# Fitting a minibinder to ribosomal protein bL17

The binder covers a mixed surface on the large ribosomal subunit protein bL17 of Mycoplasma mycoides subsp. mycoides SC: a helical face with exposed tryptophan and leucines, a neighboring strand, and loops rich in arginine and lysine.

Target sequence: MSYIQKRGQNTAWRTALMRNLTTELIINESLEVTQTRAKELRRHFDHMITLAKRGDLHSRRQAASWLRDIDADKKETALQKLFNKLAKKYENRNGGYTSILKLDNRKGDNAPMVIIKLI

The starting binder, a helical protein of 94 residues: MIEEEFEEILDKVYEEKFKEDYEDLKRALMRLLMAIMDIAYDLYEKNGFSEEETDDRSDKLFDKLEKIKNQPFDSLEEYKKEMKKAAIEELKKQ

Predicted starting complex, target first:
Amino acid sequence: MSYIQKRGQNTAWRTALMRNLTTELIINESLEVTQTRAKELRRHFDHMITLAKRGDLHSRRQAASWLRDIDADKKETALQKLFNKLAKKYENRNGGYTSILKLDNRKGDNAPMVIIKLI
Amino acid sequence: MIEEEFEEILDKVYEEKFKEDYEDLKRALMRLLMAIMDIAYDLYEKNGFSEEETDDRSDKLFDKLEKIKNQPFDSLEEYKKEMKKAAIEELKKQ
């Protein structure tokens, strides 16, 4: 779909934000986000786990191209945690790597908020 | 005025979700950036901007917020102040 692409579906800011959120979920194992973002984030996280379980060089390069190096204060990058720890954690599970818990709507703009967590 | 409505909404969101939370600065900053983008995007749509124009303006705002996020400010309040200022400037543009 490289020659025809609708605006608003894969904009630079939405993609950049989702890459940031995927990285943060791996590092922190929980996030508070809007409900719509949590659903999309789950798909990206599940894909990252699939790549990590496969474990080959191609999969590692794919994951590295998506994840950000966003926490210089920590010794372990999201990529390292994904491939060294999370792949092992989920080696015997096929899907369902996150739970989504509804929260009260955000008062300022009434946004439907949730917590997404690693299982 | 779109920028006045933005400021009112952001200040309420900030007071509710950020002043009472105990979390590290980097996590709080990401949540703040997301909230600003959510609020600005919804206000562009509410005020009749096309999807194309809303996305273009949101890309510009996001770039500004990312630059501010990378500055070495000491507190969430300082980041909020600069990010709010940048968002108001973008929302004023015609």

All structures and effects on binding described here are inferred by computation, not observed in experiments. Each round mutates the working design, meaning the best binder so far. Residues belong to the binder unless identified as the target's.

## 1. What does M37W/D59H do?

Met37 in helix 2 rests against target Trp13, and Asp59 in helix 3 hydrogen-bonds to that tryptophan's backbone. The pair is strongly disfavored by the calculation, which finds no reliable placement for the binder. Bulkier rings may crowd the tryptophan, though neither mutation is tested alone.

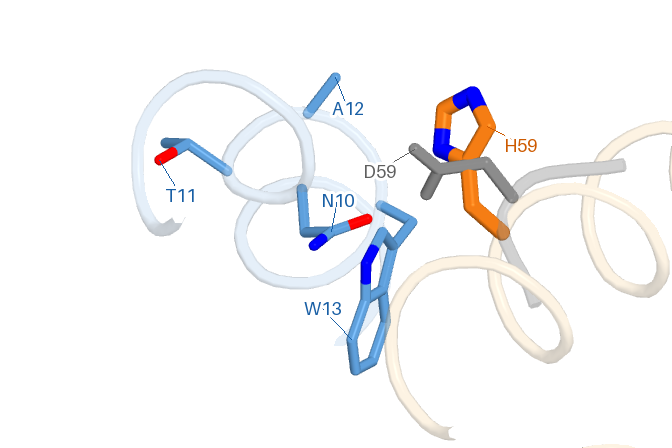
D59H beside target Thr11, Ala12 and Trp13, with the old side chain gray, the new one orange and target residues blue. The close-ups each come from a single predicted structure, whose polar contacts are dashed; the discussion ignores those that don't recur across predictions.

## 2. How does E16Y/D55L fare?

Glu16 in helix 1 touches target Lys107 and hydrogen-bonds to its backbone. Asp55 in helix 3 bonds to the backbone of target Gly8 and touches target Thr11. The calculation heavily disfavors the variant, leaving its position uncertain. Losing acidic hydrogen-bond acceptors may loosen the hold on both basic loops.

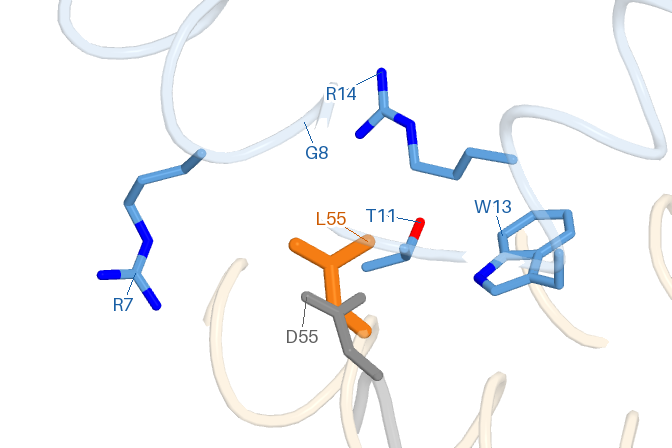
D55L near target Arg7, Gly8, Thr11 and Arg14.

## 3. What follows from D38N/D55P?

Asp38 in helix 2 forms salt bridges with target Arg37 and Arg106, while Asp55 meets target Gly8 and Thr11. This combination is disfavored by a wide margin, and no dependable complex emerges. Asparagine removes a charge that suits the arginines, and proline can distort a helix; either could be responsible.

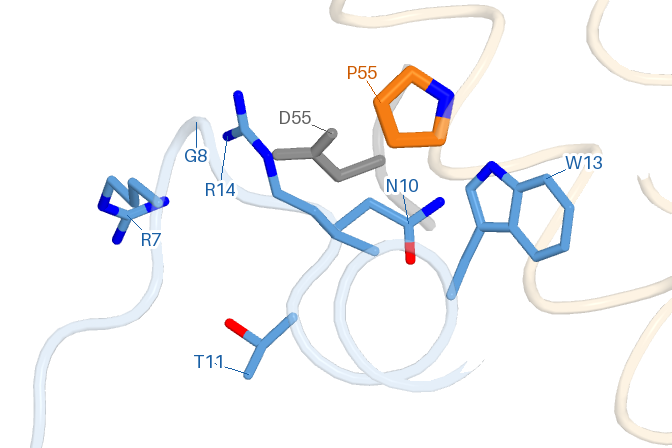
D55P with target Gly8, Thr11 and Arg14.

## 4. What happens with M30N/E52Y?

Met30 in helix 2 lies against target Asn20 and Leu21, and Glu52 in helix 3 grazes target Arg7. The result is strongly disfavored, with no trustworthy binding arrangement. A short, polar asparagine probably covers the leucine poorly, but the loss of an acid near the arginine may also matter.

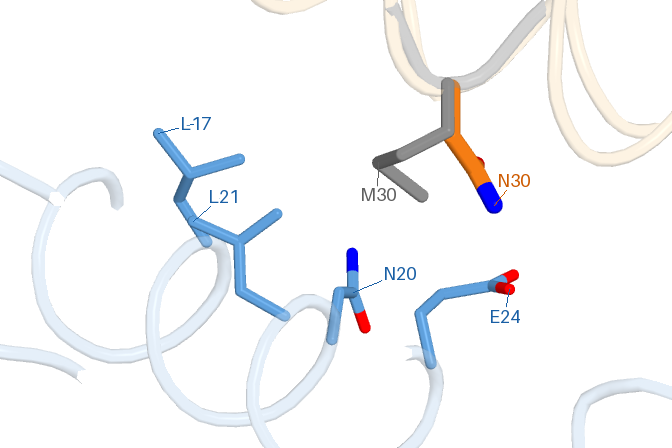
M30N, overlaid on the earlier design's pose, near target Leu17, Asn20, Leu21 and Glu24.

## 5. What comes of M37N/D59Y?

Met37 and Asp59 both engage target Trp13, through packing and a backbone hydrogen bond respectively. The calculation sharply disfavors replacing them this way and cannot settle on a bound structure. As in round 1, the fit around the tryptophan appears sensitive, although the two effects cannot be separated.

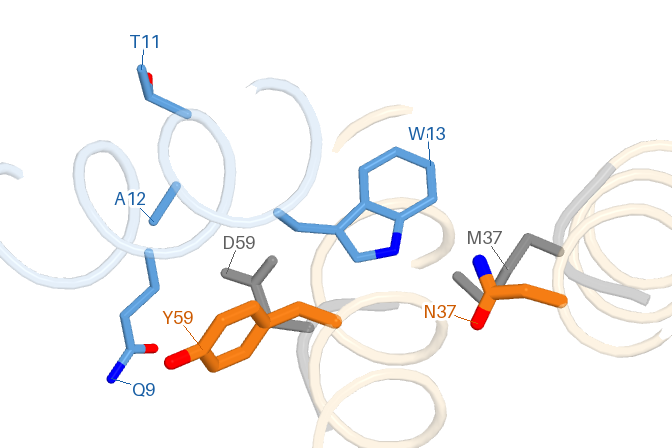
M37N and D59Y around target Thr11, Ala12 and Trp13.

## 6. Where does A35N/E66L lead?

Ala35 in helix 2 only brushes target Arg106, as Glu66 in helix 3 does target Asn20. The pair is disfavored by the calculation. Asn35 hydrogen-bonds to the arginine and Leu66 rests on the target asparagine, but helix 1 loses contacts with target Lys107, Gly108 and Asp109. The local gains may come at the cost of that loop's fit.

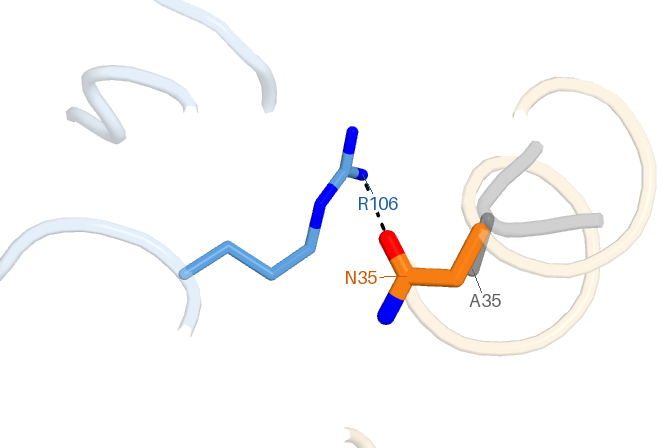
A35N next to target Arg106.

## 7. What is the effect of M34Y/D56E?

Met34 in helix 2 nestles among target Leu17, Leu21 and Val33, while Asp56 in helix 3 has no lasting partner on the target. The variant is neither favored nor disfavored, so the starting binder remains the working design. Tyr34 keeps target Leu17 and hydrogen-bonds to target Asn20, while Asp38 loses its bridge to target Arg106. Gains and losses plausibly cancel.

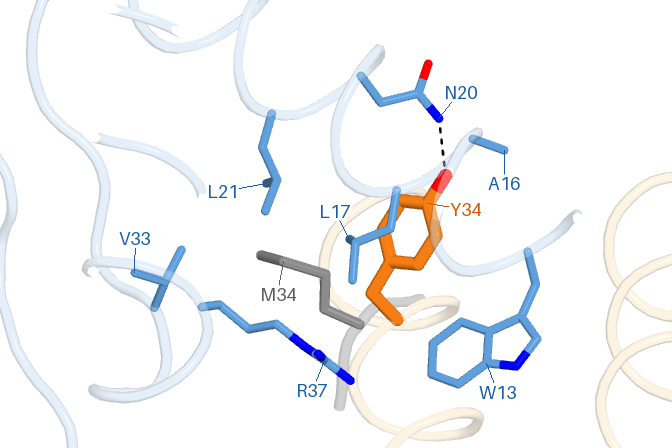
M34Y among target Leu17, Asn20, Leu21 and Val33.

## 8. How does A35G/E52H turn out?

Ala35 and Glu52 make only glancing contact with target Arg106 and Arg7, respectively. The calculation strongly disfavors the mutations and gives no reliable pose. Such light contacts explain little, though glycine may destabilize helix 2 and histidine removes a negative charge near a basic loop.

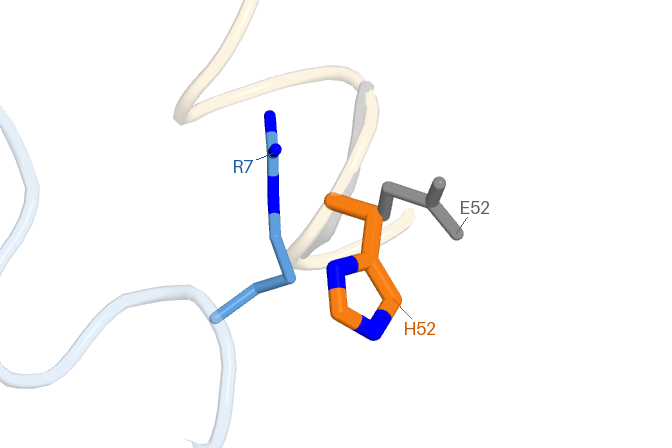
E52H, overlaid on the earlier design's pose, beside target Arg7.

## 9. What does M37E do alone?

Met37 offers target Trp13 a flexible, nonpolar side chain. Glutamate is heavily disfavored, and the binder can no longer be placed with confidence. This isolates position 37. Together with the tryptophan and asparagine variants, it suggests a need for both nonpolar character and methionine's slender shape.

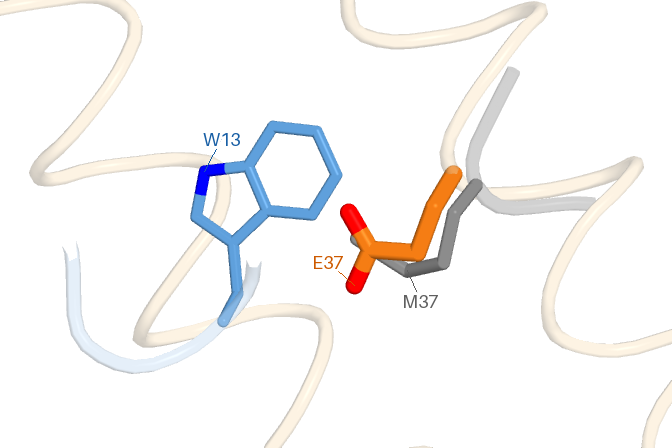
M37E against target Trp13.

## 10. And what about M34E?

Met34 contacts the nonpolar patch of target Leu17, Leu21 and Val33. Glutamate here is favored by the calculation, and M34E enters the working design. Glu34 still touches target Leu17 but sits near the like-charged target Glu24, which gains a salt bridge from Arg31. That bridge and the target's overall positive charge may help, though the contacts do not fully explain the gain.

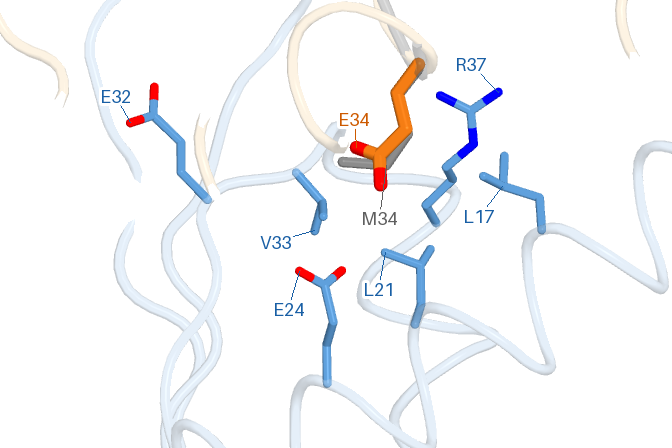
M34E amid target Leu17, Leu21, Glu24, Val33 and Arg37.

## 11. How does A35M compare?

Ala35 just reaches target Arg106. Against the new working design, methionine is disfavored. It makes no closer contact with the arginine, and although Glu34 gains a salt bridge to target Arg37, Ile9 loses target Asp109. The added bulk may shift helix 1 on the target loop.

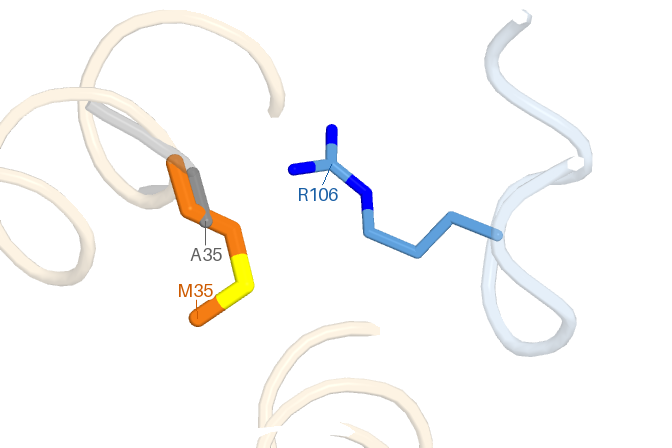
A35M near target Arg106.

## 12. What changes with A35K?

The same alanine, at the fringe of target Arg106, now becomes lysine. The calculation disfavors this strongly. Lys35 hardly meets the arginine, and while Glu34 again bridges to target Arg37, Ile9 and Val13 lose contacts with target Arg106, Gly108 and Asp109. Charge repulsion probably compounds the bulk. Across all the variants here, alanine seems to suit by being both small and helix-friendly.

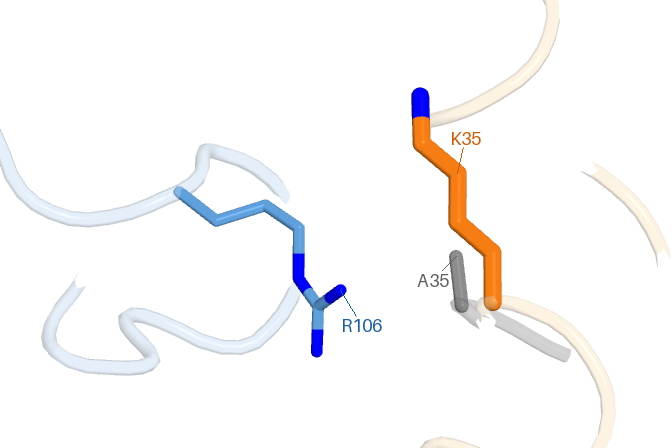
A35K alongside target Arg106.

## 13. What results from R31L?

Arg31 in helix 2 forms a salt bridge with target Glu24. The calculation shows no clear preference, and arginine stays. Leu31 leans on target Glu32 and Glu34 bridges to target Arg37, but Ile9, Lys17 and Arg27 each lose a contact. The Arg31 bridge therefore looks replaceable.

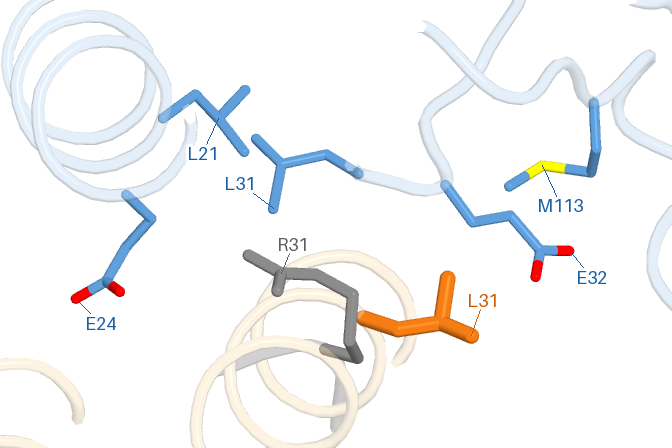
R31L near target Leu21, Glu24 and Glu32.

## 14. How does K17E/D42N play out?

Lys17 in helix 1 forms a salt bridge with target Glu32 and touches target Arg106. Asp42 in helix 2 lies near the like-charged target Asp109. Favored by the calculation, both mutations join the working design.

Glu17 keeps the arginine contact and hydrogen-bonds to the backbone of target Lys107 as Glu16 gives up that bond, although it places an acid near target Glu32. Asn42 makes no persistent contact. Relief of repulsion at position 42 or a better match to the basic loop at position 17 could explain the gain.

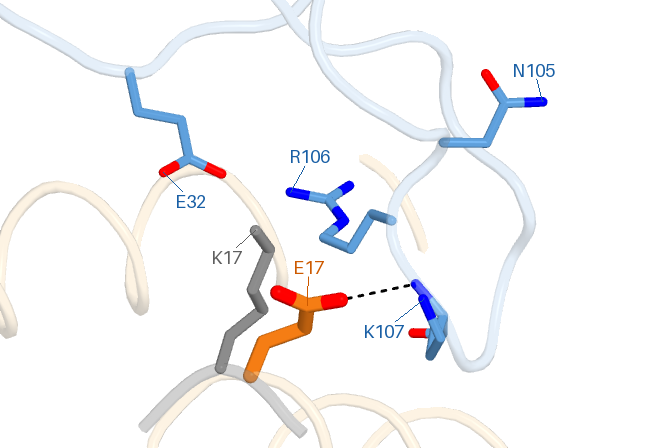
K17E with target Glu32, Asn105, Arg106 and Lys107.

## 15. What does K60E bring?

Lys60 in helix 3 has no regular contact with the target. The charge reversal is neither favored nor disfavored and is not kept. Glu60 also stays clear of the target, which probably accounts for the indifference.

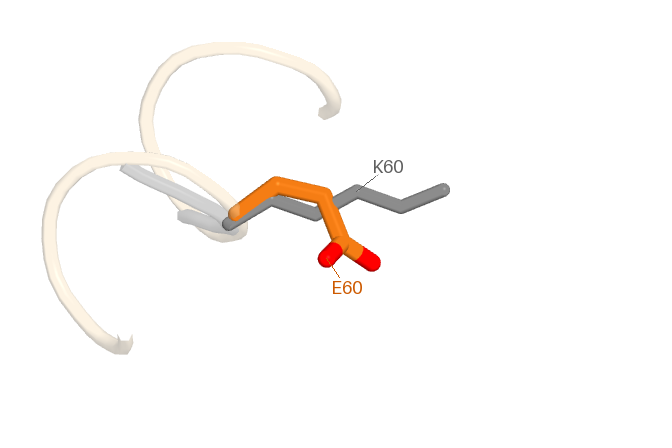
K60E, with no target residue close enough to be drawn.

## 16. What happens with Y22K/I36V?

Neither Tyr22, in a loop, nor Ile36, in helix 2, consistently touches the target. The calculation favors the pair, and both are carried forward. The new side chains also lack lasting target contacts. Elsewhere, Lys26 regains a salt bridge with target Asp71, and Glu34 shifts its packing from target Val33 and Arg37 to target Leu17 and Leu21. Helix 2 may sit differently, but no direct contact explains the result.

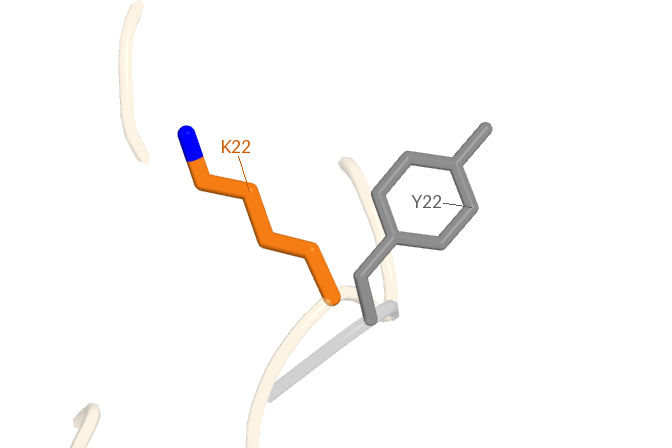
Y22K, with no target residue near enough to appear.

## What does this target want from a binder?

The best design overall carries K17E/Y22K/M34E/I36V/D42N. The calculation strongly favors it over the start and predicts its interface with confidence.

Final sequence: MIEEEFEEILDKVYEEEFKEDKEDLKRALMRLLEAVMDIAYNLYEKNGFSEEETDDRSDKLFDKLEKIKNQPFDSLEEYKKEMKKAAIEELKKQ

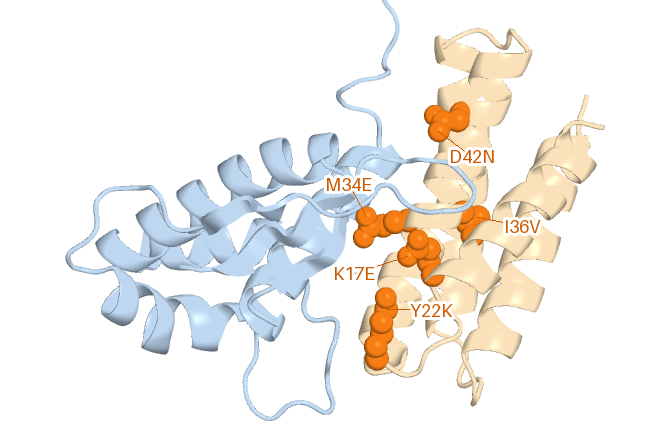
The whole final complex, with the target pale blue, the binder pale orange and side chains that differ from the start as orange spheres.

The predictions favor a close fit around target Trp13, supplied by Met37, Tyr41, Ser58, Asp59 and Phe62. The evidence is most direct for a slender, nonpolar side chain at position 37. Nearby, Met30 covers target Asn20 and Leu21.

They also favor acids facing the target's basic residues. In the final model, Glu34 pairs with target Arg37, Asp38 with target Arg37 and Arg106, Glu51 with target Lys6, and Asp55 with target Arg14. Helix 1 lines the target loop from Arg106 to Asp109 with nonpolar Ile9 and Val13 and acidic Glu16 and Glu17, the last favored together with a neutral Asn42.

The predictions argue against bulk or positive charge at position 35, where alanine does best, and against an acid at position 37. They also suggest caution in replacing Glu16, Met30, Asp38, Glu52, Asp55 or Asp59, although each is tested only alongside another mutation.